# Refining a nanobody against glutaredoxin

The starting design was a 118-residue nanobody modelled against glutaredoxin, a small redox protein.

Starting nanobody: QVQLQESGGGLVQAGGSLRLSCAASGTIRSFKYEGWYRQAPGKERELVAGIFEDGETIYADSVKSRFTISRDNAKNTVYLQMNSLKPEDTAVYYCAAARDSGDPLDYWGQGTQVTVSS

Target: MPAIDIYTQPGCPYCIRAVRLLTQKGVPFNEINAPHGTPERAESTSRSGGRTTVPQIFIDNTPIGGCDDLMALERAGRLDTLLGKD

Structure prediction before any mutation:
Amino acid sequence: MPAIDIYTQPGCPYCIRAVRLLTQKGVPFNEINAPHGTPERAESTSRSGGRTTVPQIFIDNTPIGGCDDLMALERAGRLDTLLGKD
Amino acid sequence: QVQLQESGGGLVQAGGSLRLSCAASGTIRSFKYEGWYRQAPGKERELVAGIFEDGETIYADSVKSRFTISRDNAKNTVYLQMNSLKPEDTAVYYCAAARDSGDPLDYWGQGTQVTVSS
């Protein structure tokens, strides 16, 4: 199973949308609470190569991007392979 | 500049219903996301319900099946239908909107009080 991390913050609509997709896929993932000004937000920014927004998604330490990037992978039919499902 | 104005709050008995309205005005005509948030005294602001530009909706677990968010694009208005109200729904309700998929909500209303009495 791939290692999946997603950085979020409370009340973030696109975080909820991204978490919903990962949950619908039925794969385990690590949701990391990363409000502005926390060490977790700084970690998200560092790992993503400078993206300061949430959500930020990583699969096997590979930056996927945010919610729109995750949805694009799903629309292209490529997300299941990255999640180890096919 | 975009302005959001909430209306429809008030006092209601437990088990009752209210419909909140959020009217948008100003130079921007579309949002990628619009939603309702609430804050009770001594608590942090929390998501209640939201609607994305493609029509997908989200709900807090505590309000799921009781509350319904909808949008009337002709009126630039988003609604929150609140049914089966409980005293724990008592809060100031805020309308909020985002122009893009970033994390900050850029636009907020001033809030409307909802009080649910037993």

With residues numbered sequentially rather than by an antibody scheme, the binder's CDR1 and CDR2 covered a target helix bearing P13, Y14, I16, R17 and R20. CDR3 reached target R41, T53, V54 and D68, while framework Y37 hydrogen-bonded to the backbone of target G11.

All structures and outcomes here came from computation, not experiment. Each design was built on, and compared with, the best so far, called the incumbent.

## 1. K32->L, F52->Y, D54->F, S101->H

Binder K32 contacted target Y14, F52 covered P13, Y14 and R17, D54 paired with R17, and S101 touched Y14 and D68. With these replacements in place, predicted binding was worse. H101 kept the bond to target D68, but F54 lost the salt bridge, one possible cause.

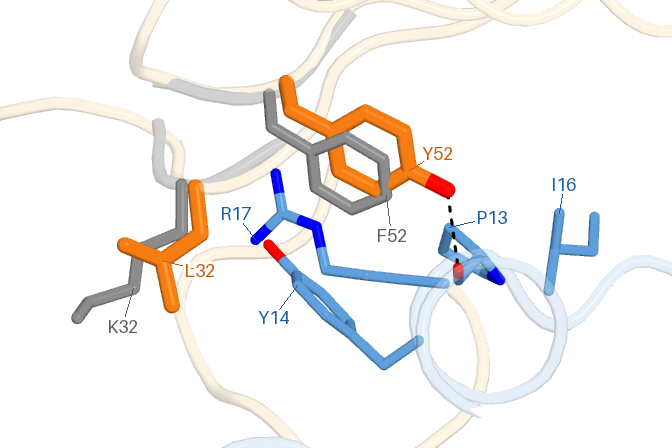
F52->Y and K32->L near target P13, Y14 and R17, with old side chains gray, new ones orange and target residues blue. These views use one predicted model apiece and draw its polar contacts as dashes; a bond that most other predictions lack is treated as absent in the text.

## 2. Y33->N, I58->M, D100->G, D103->E

Binder Y33 lay against target P13 and Y14, and I58 against P13 and I16; D100 grazed Y14, and D103 met R41, T53 and V54. Given these replacements, the binder was expected to bind less well. M58 preserved the packing, but N33 lost target Y14 and E103 lost R41 and V54, so reduced coverage may have mattered.

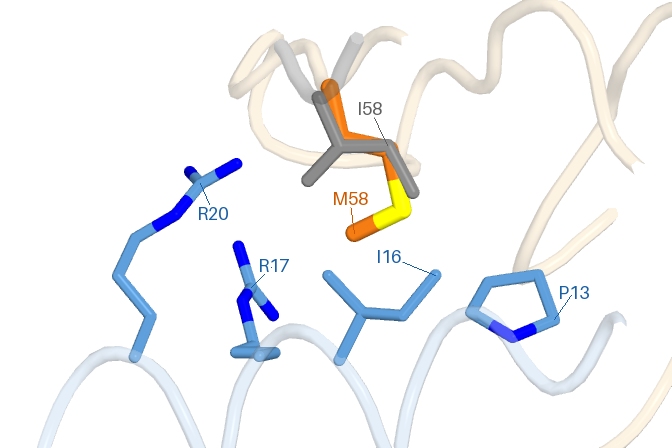
I58->M near target P13 and I16.

## 3. F52->Y, D54->F

Binder F52 rested on the target helix, where D54 paired with R17. Predicted affinity for this variant went down. Y52 gained a hydrogen bond to the backbone of target P13, but the salt bridge vanished and binder I58 left P13. This pair was thus unfavorable even without the other replacements of design 1.

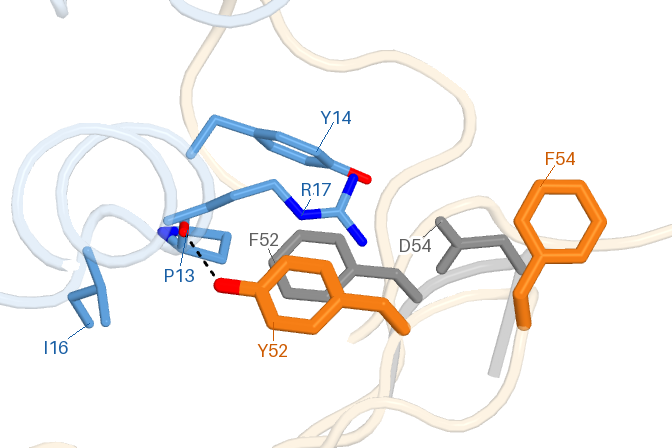
F52->Y and D54->F near target P13, Y14 and R17.

## 4. K32->Y, D100->I

The backbone of binder K32 hydrogen-bonded to target Y14, which D100 only brushed. The replacements appeared detrimental to modelled binding. Y32 reached target Y14 and R17, but binder Y33 and S101 came off Y14 and Y37 lost its hydrogen bond, suggesting that the new contacts displaced useful ones.

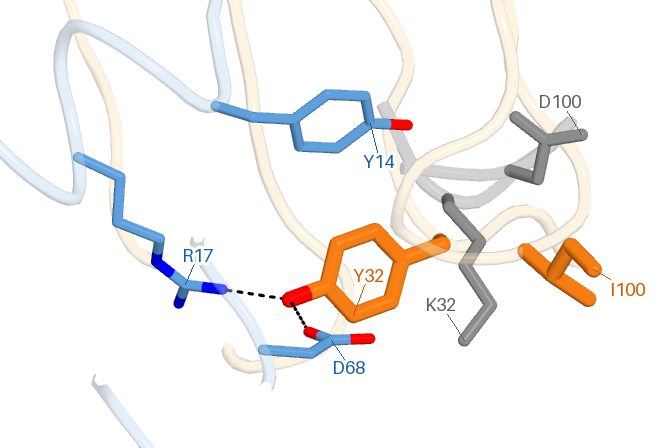
K32->Y and D100->I near target Y14, R17 and D68.

## 5. D103->M

Binder D103 formed a salt bridge with target R41 and lay against T53 and V54. With methionine there, computed binding was about the same. M103 packed against target Q9, G11, C12 and V54 and made a main-chain hydrogen bond with V54, perhaps offsetting the lost charge pair. The incumbent stayed.

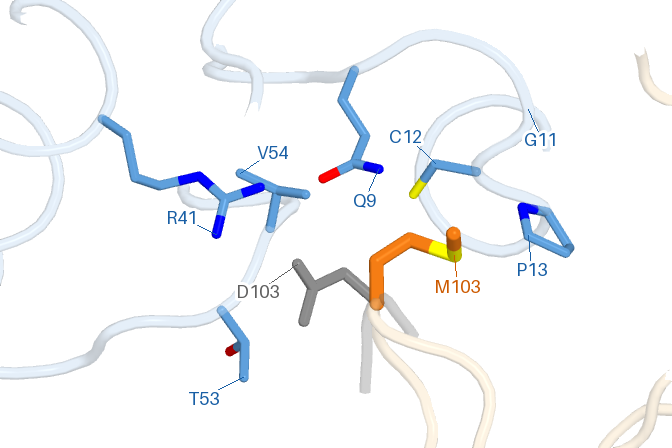
D103->M near target Q9, C12, R41 and V54.

## 6. F52->Y, E56->T, S101->V, L105->M

Binder F52 covered the helix, E56 paired with target R17 and R20, S101 bonded to D68, and L105 had no stable contact. With these replacements, predicted binding was far worse. T56 hydrogen-bonded to target R17 but could not form salt bridges, and V101 lacked a hydroxyl for D68. These polar losses plausibly contributed.

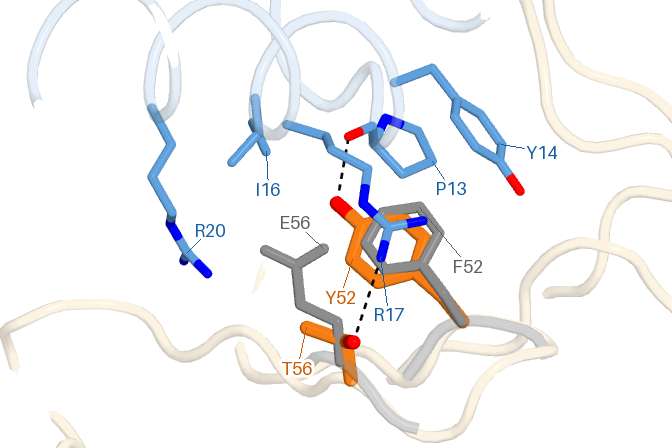
F52->Y and E56->T near target P13, R17 and R20.

## 7. Y33->M, F52->M, I58->Y, S101->W

Binder Y33, F52 and I58 surrounded target P13, while S101 met Y14 and D68. So altered, the binder was expected to bind much less well. It could not be placed reliably on the target, leaving no contacts to explain the result.

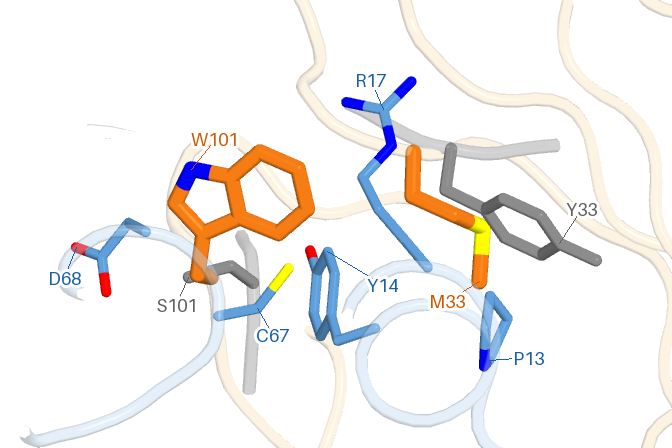
S101->W and Y33->M with target P13, Y14 and D68.

## 8. F52->L, D100->P

Binder F52 lay over target P13, Y14 and R17, and D100 skimmed Y14. Predicted affinity fell. L52 kept the same partners, but binder S101 lost target Y14 and D68, and T57 lost its backbone bond to R20. Proline may have reshaped CDR3, although its effect was not isolated.

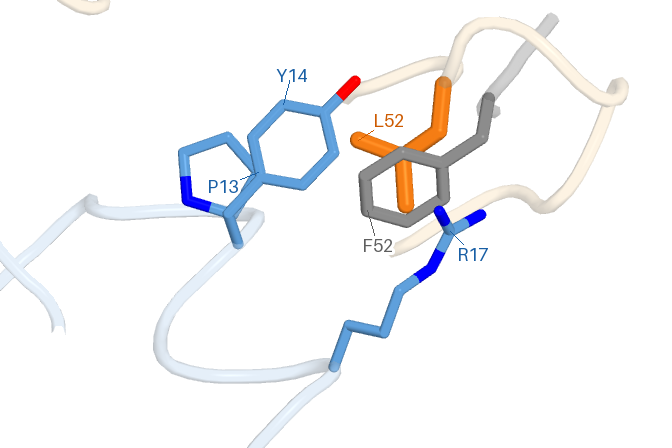
F52->L near target P13, Y14 and R17.

## 9. Y33->A, F52->D, D54->L, T57->N

Binder Y33 and F52 covered target P13 and Y14, while D54 and T57 engaged R17 and R20, respectively. The combination appeared severely detrimental to predicted binding. No trustworthy placement emerged, so blaming the removal of both aromatic rings remained a conjecture.

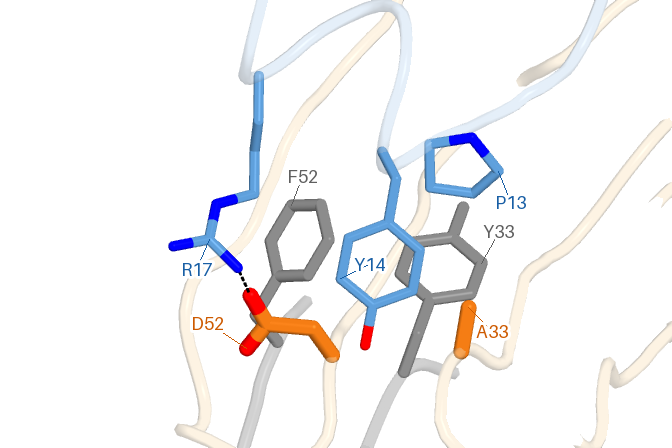
F52->D and Y33->A with target P13, Y14 and R17.

## 10. I58->E

Binder I58 sat against target P13 and I16. With glutamate there, modelled binding was badly compromised. E58 formed a salt bridge with target R20 but abandoned that packing; binder Y33 also lost Y14, and T57 lost R20. Nonpolar contact seemed worth much more here than another charge pair.

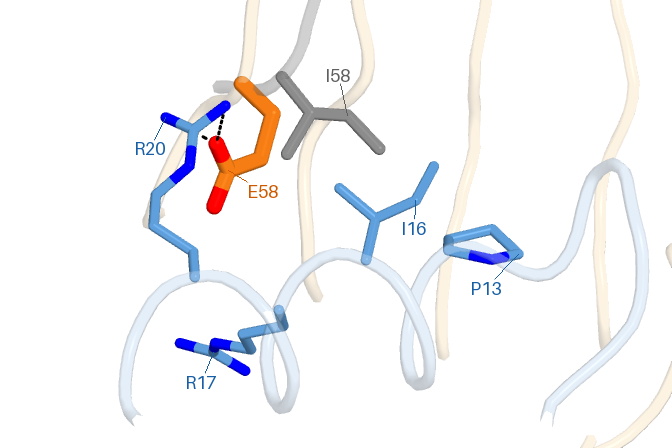
I58->E near target P13, I16 and R20.

## 11. F52->W

Binder F52 contacted target P13, Y14 and R17. With tryptophan in place, predicted binding was weaker. W52 kept those partners, but binder I58 left target P13, as it had in every design containing Y52. A larger ring probably crowded its neighbor.

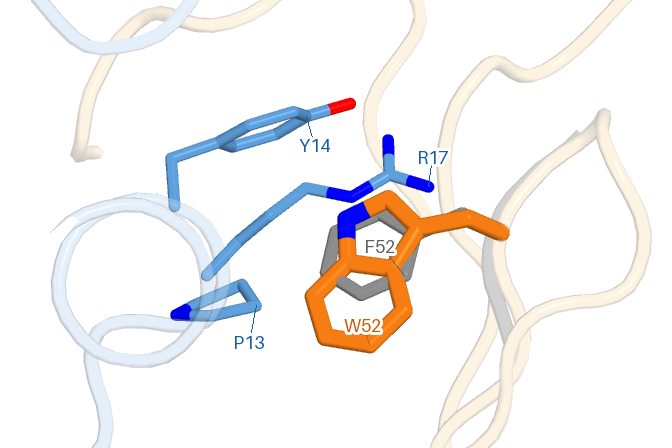
F52->W near target P13, Y14 and R17.

## 12. D54->P, D100->G

Binder D54 paired with target R17, and D100 lightly touched Y14. Given these replacements, the binder was expected to bind worse. The G100 backbone bonded to target Y14, but the salt bridge and the hydrogen bonds from binder K32 and Y37 disappeared. Lost charge or altered loop shape could have been responsible.

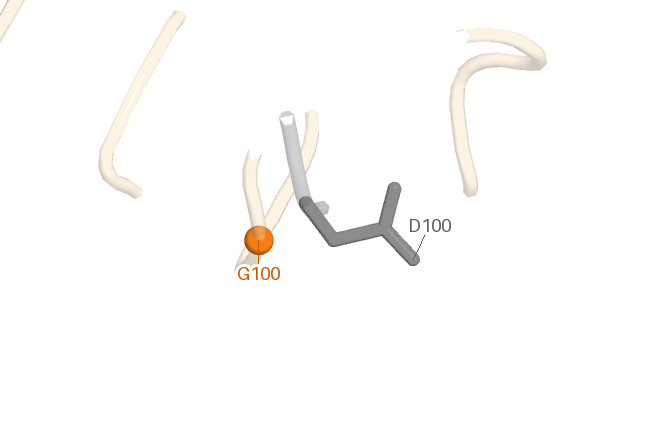
D100->G, with no target residue near enough to draw.

## 13. D103->K

Binder D103 engaged target R41, T53 and V54. Predicted affinity stayed about level, and the incumbent was retained. K103 made no lasting contact, which suggested that the salt bridge to target R41 contributed little, and that methionine in design 5 had had little to offset.

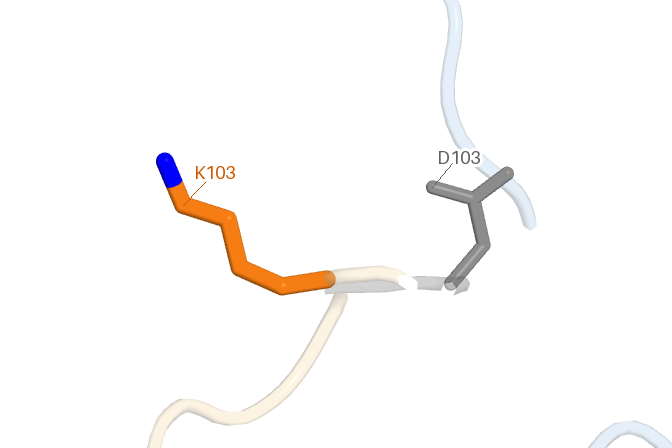
D103->K, with the old binder laid onto the new pose and no target residue near enough to draw.

## 14. K32->S

Binder K32 held target Y14 through its backbone. The replacement appeared inconsequential for modelled binding and was not kept. S32 added a hydrogen bond to target Y14 and preserved the backbone one, so the lysine side chain seemed dispensable.

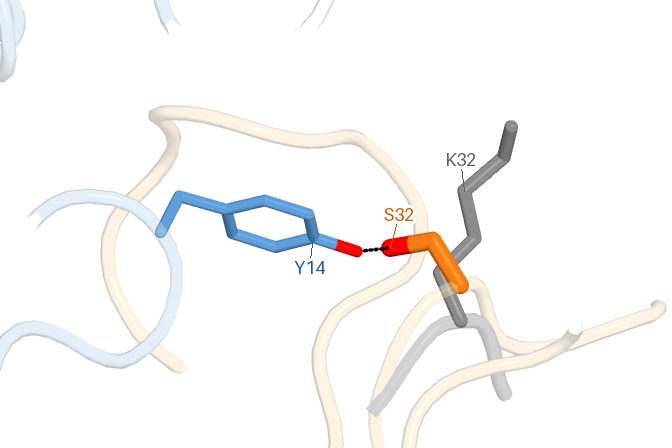
K32->S beside target Y14.

## 15. E56->D

Binder E56 formed salt bridges with target R17 and R20. With aspartate there, predicted binding improved, and this design became the incumbent. D56 made the same contacts, so these did not explain the gain. Being one methylene shorter, it may have sacrificed less flexibility in holding the arginines.

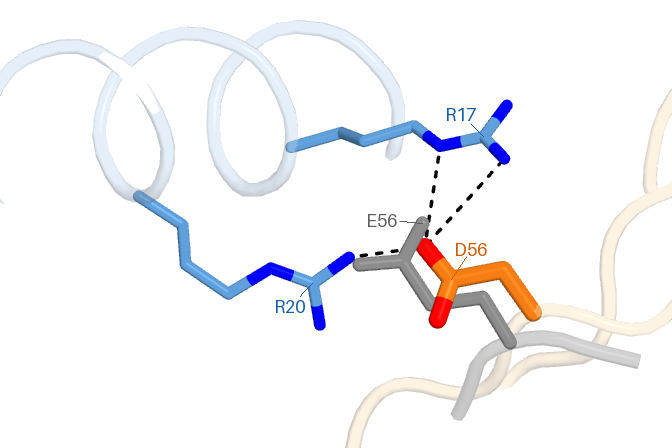
E56->D beside target R17 and R20.

## 16. K32->I, F52->T, T57->I, S101->R

Binder K32, F52 and S101 all touched target Y14, and the T57 backbone bonded to R20. With these replacements in place, computed binding was far weaker. The placement was too uncertain to interpret, as in designs 7 and 9, which had also removed the ring at binder position 52 amid several other changes.

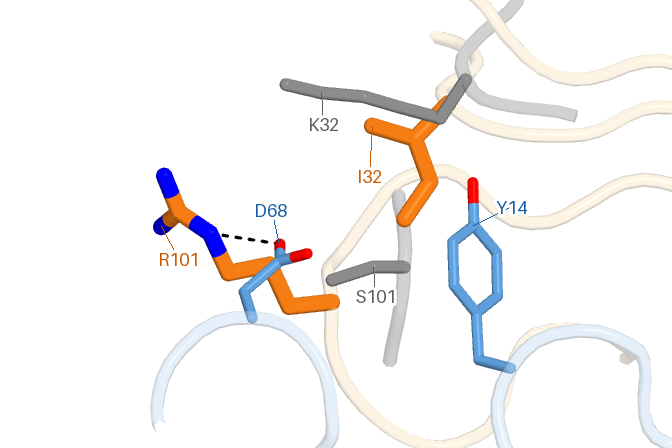
S101->R and K32->I with target Y14 and D68.

## 17. Y33->W, A98->L, D100->T, P104->D

Binder Y33 rested on target P13 and Y14, whereas A98, D100 and P104 had no consistent contact in the incumbent. Given these replacements, the binder was expected to bind better, and all were carried forward alongside D56.

W33 kept only target P13, but L98 took up packing against Y14, which T100 grazed. D104 hydrogen-bonded to target Q9 and H36, and framework L47 reached G11. The wider footprint probably helped, though no single replacement could be credited.

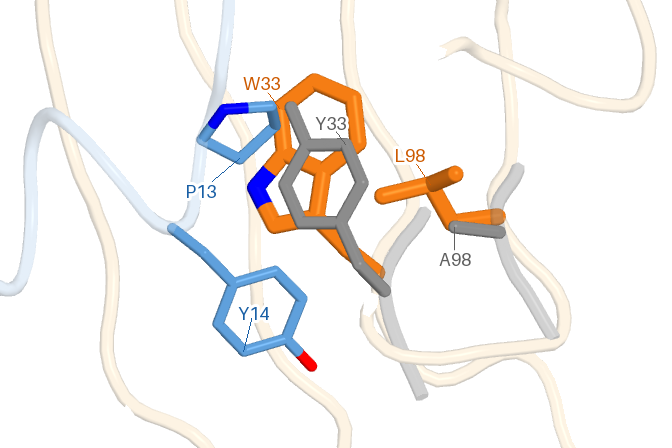
Y33->W and A98->L near target P13 and Y14.

## 18. I28->V, L105->P

Binder I28 had no stable contact, and L105 just brushed target G11. Predicted affinity went up, making this the incumbent. Neither new residue held the target, but binder K32 regained the bond to target Y14 lost in design 17, L47 reached P13, and D103 settled against Q9, while D104 stopped packing against H36. The benefit was presumably indirect, perhaps through proline stiffening CDR3.

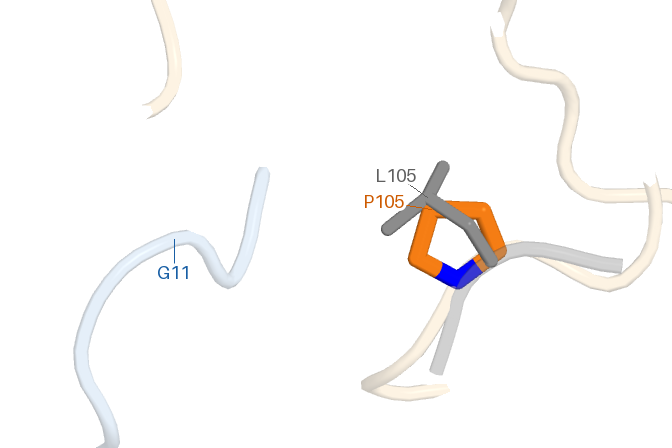
L105->P near target G11.

## The final design and what the target wants

Design 18 was the best overall, with a confidently modelled interface and far better predicted binding than the start. It carried I28->V, Y33->W, E56->D, A98->L, D100->T, P104->D and L105->P.

Final nanobody: QVQLQESGGGLVQAGGSLRLSCAASGTVRSFKWEGWYRQAPGKERELVAGIFEDGDTIYADSVKSRFTISRDNAKNTVYLQMNSLKPEDTAVYYCAALRTSGDDPDYWGQGTQVTVSS

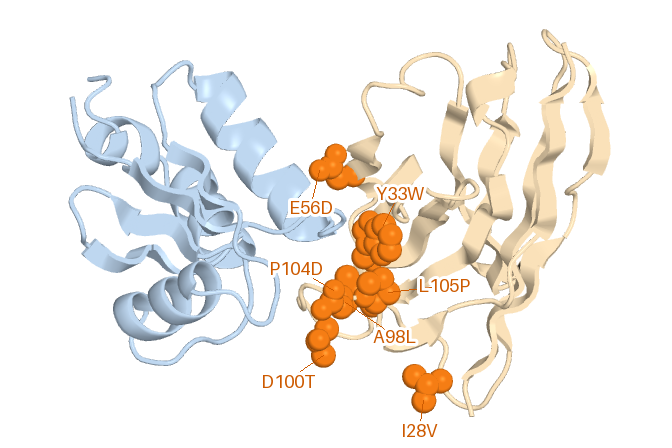
The final complex, with the target pale blue, the binder pale orange and side chains differing from the start as orange spheres.

The predictions favored nonpolar cover over target P13, Y14 and I16, supplied by binder W33, L47, F52, I58 and L98. Around it they favored short acids at binder 54 and 56 facing the helix's arginines, and retained a small hydrogen-bonding residue at 101 facing target D68. Aspartate at binder 104, reaching target Q9 and H36, and proline at 105 were favored within combinations, as were W33 and L98.

Binder positions 32 and 103 tolerated the single replacements tried. The clearest things to avoid were an acid at 58 and a larger ring at 52, and every design that gave up F52, D54 or S101 was predicted to bind worse.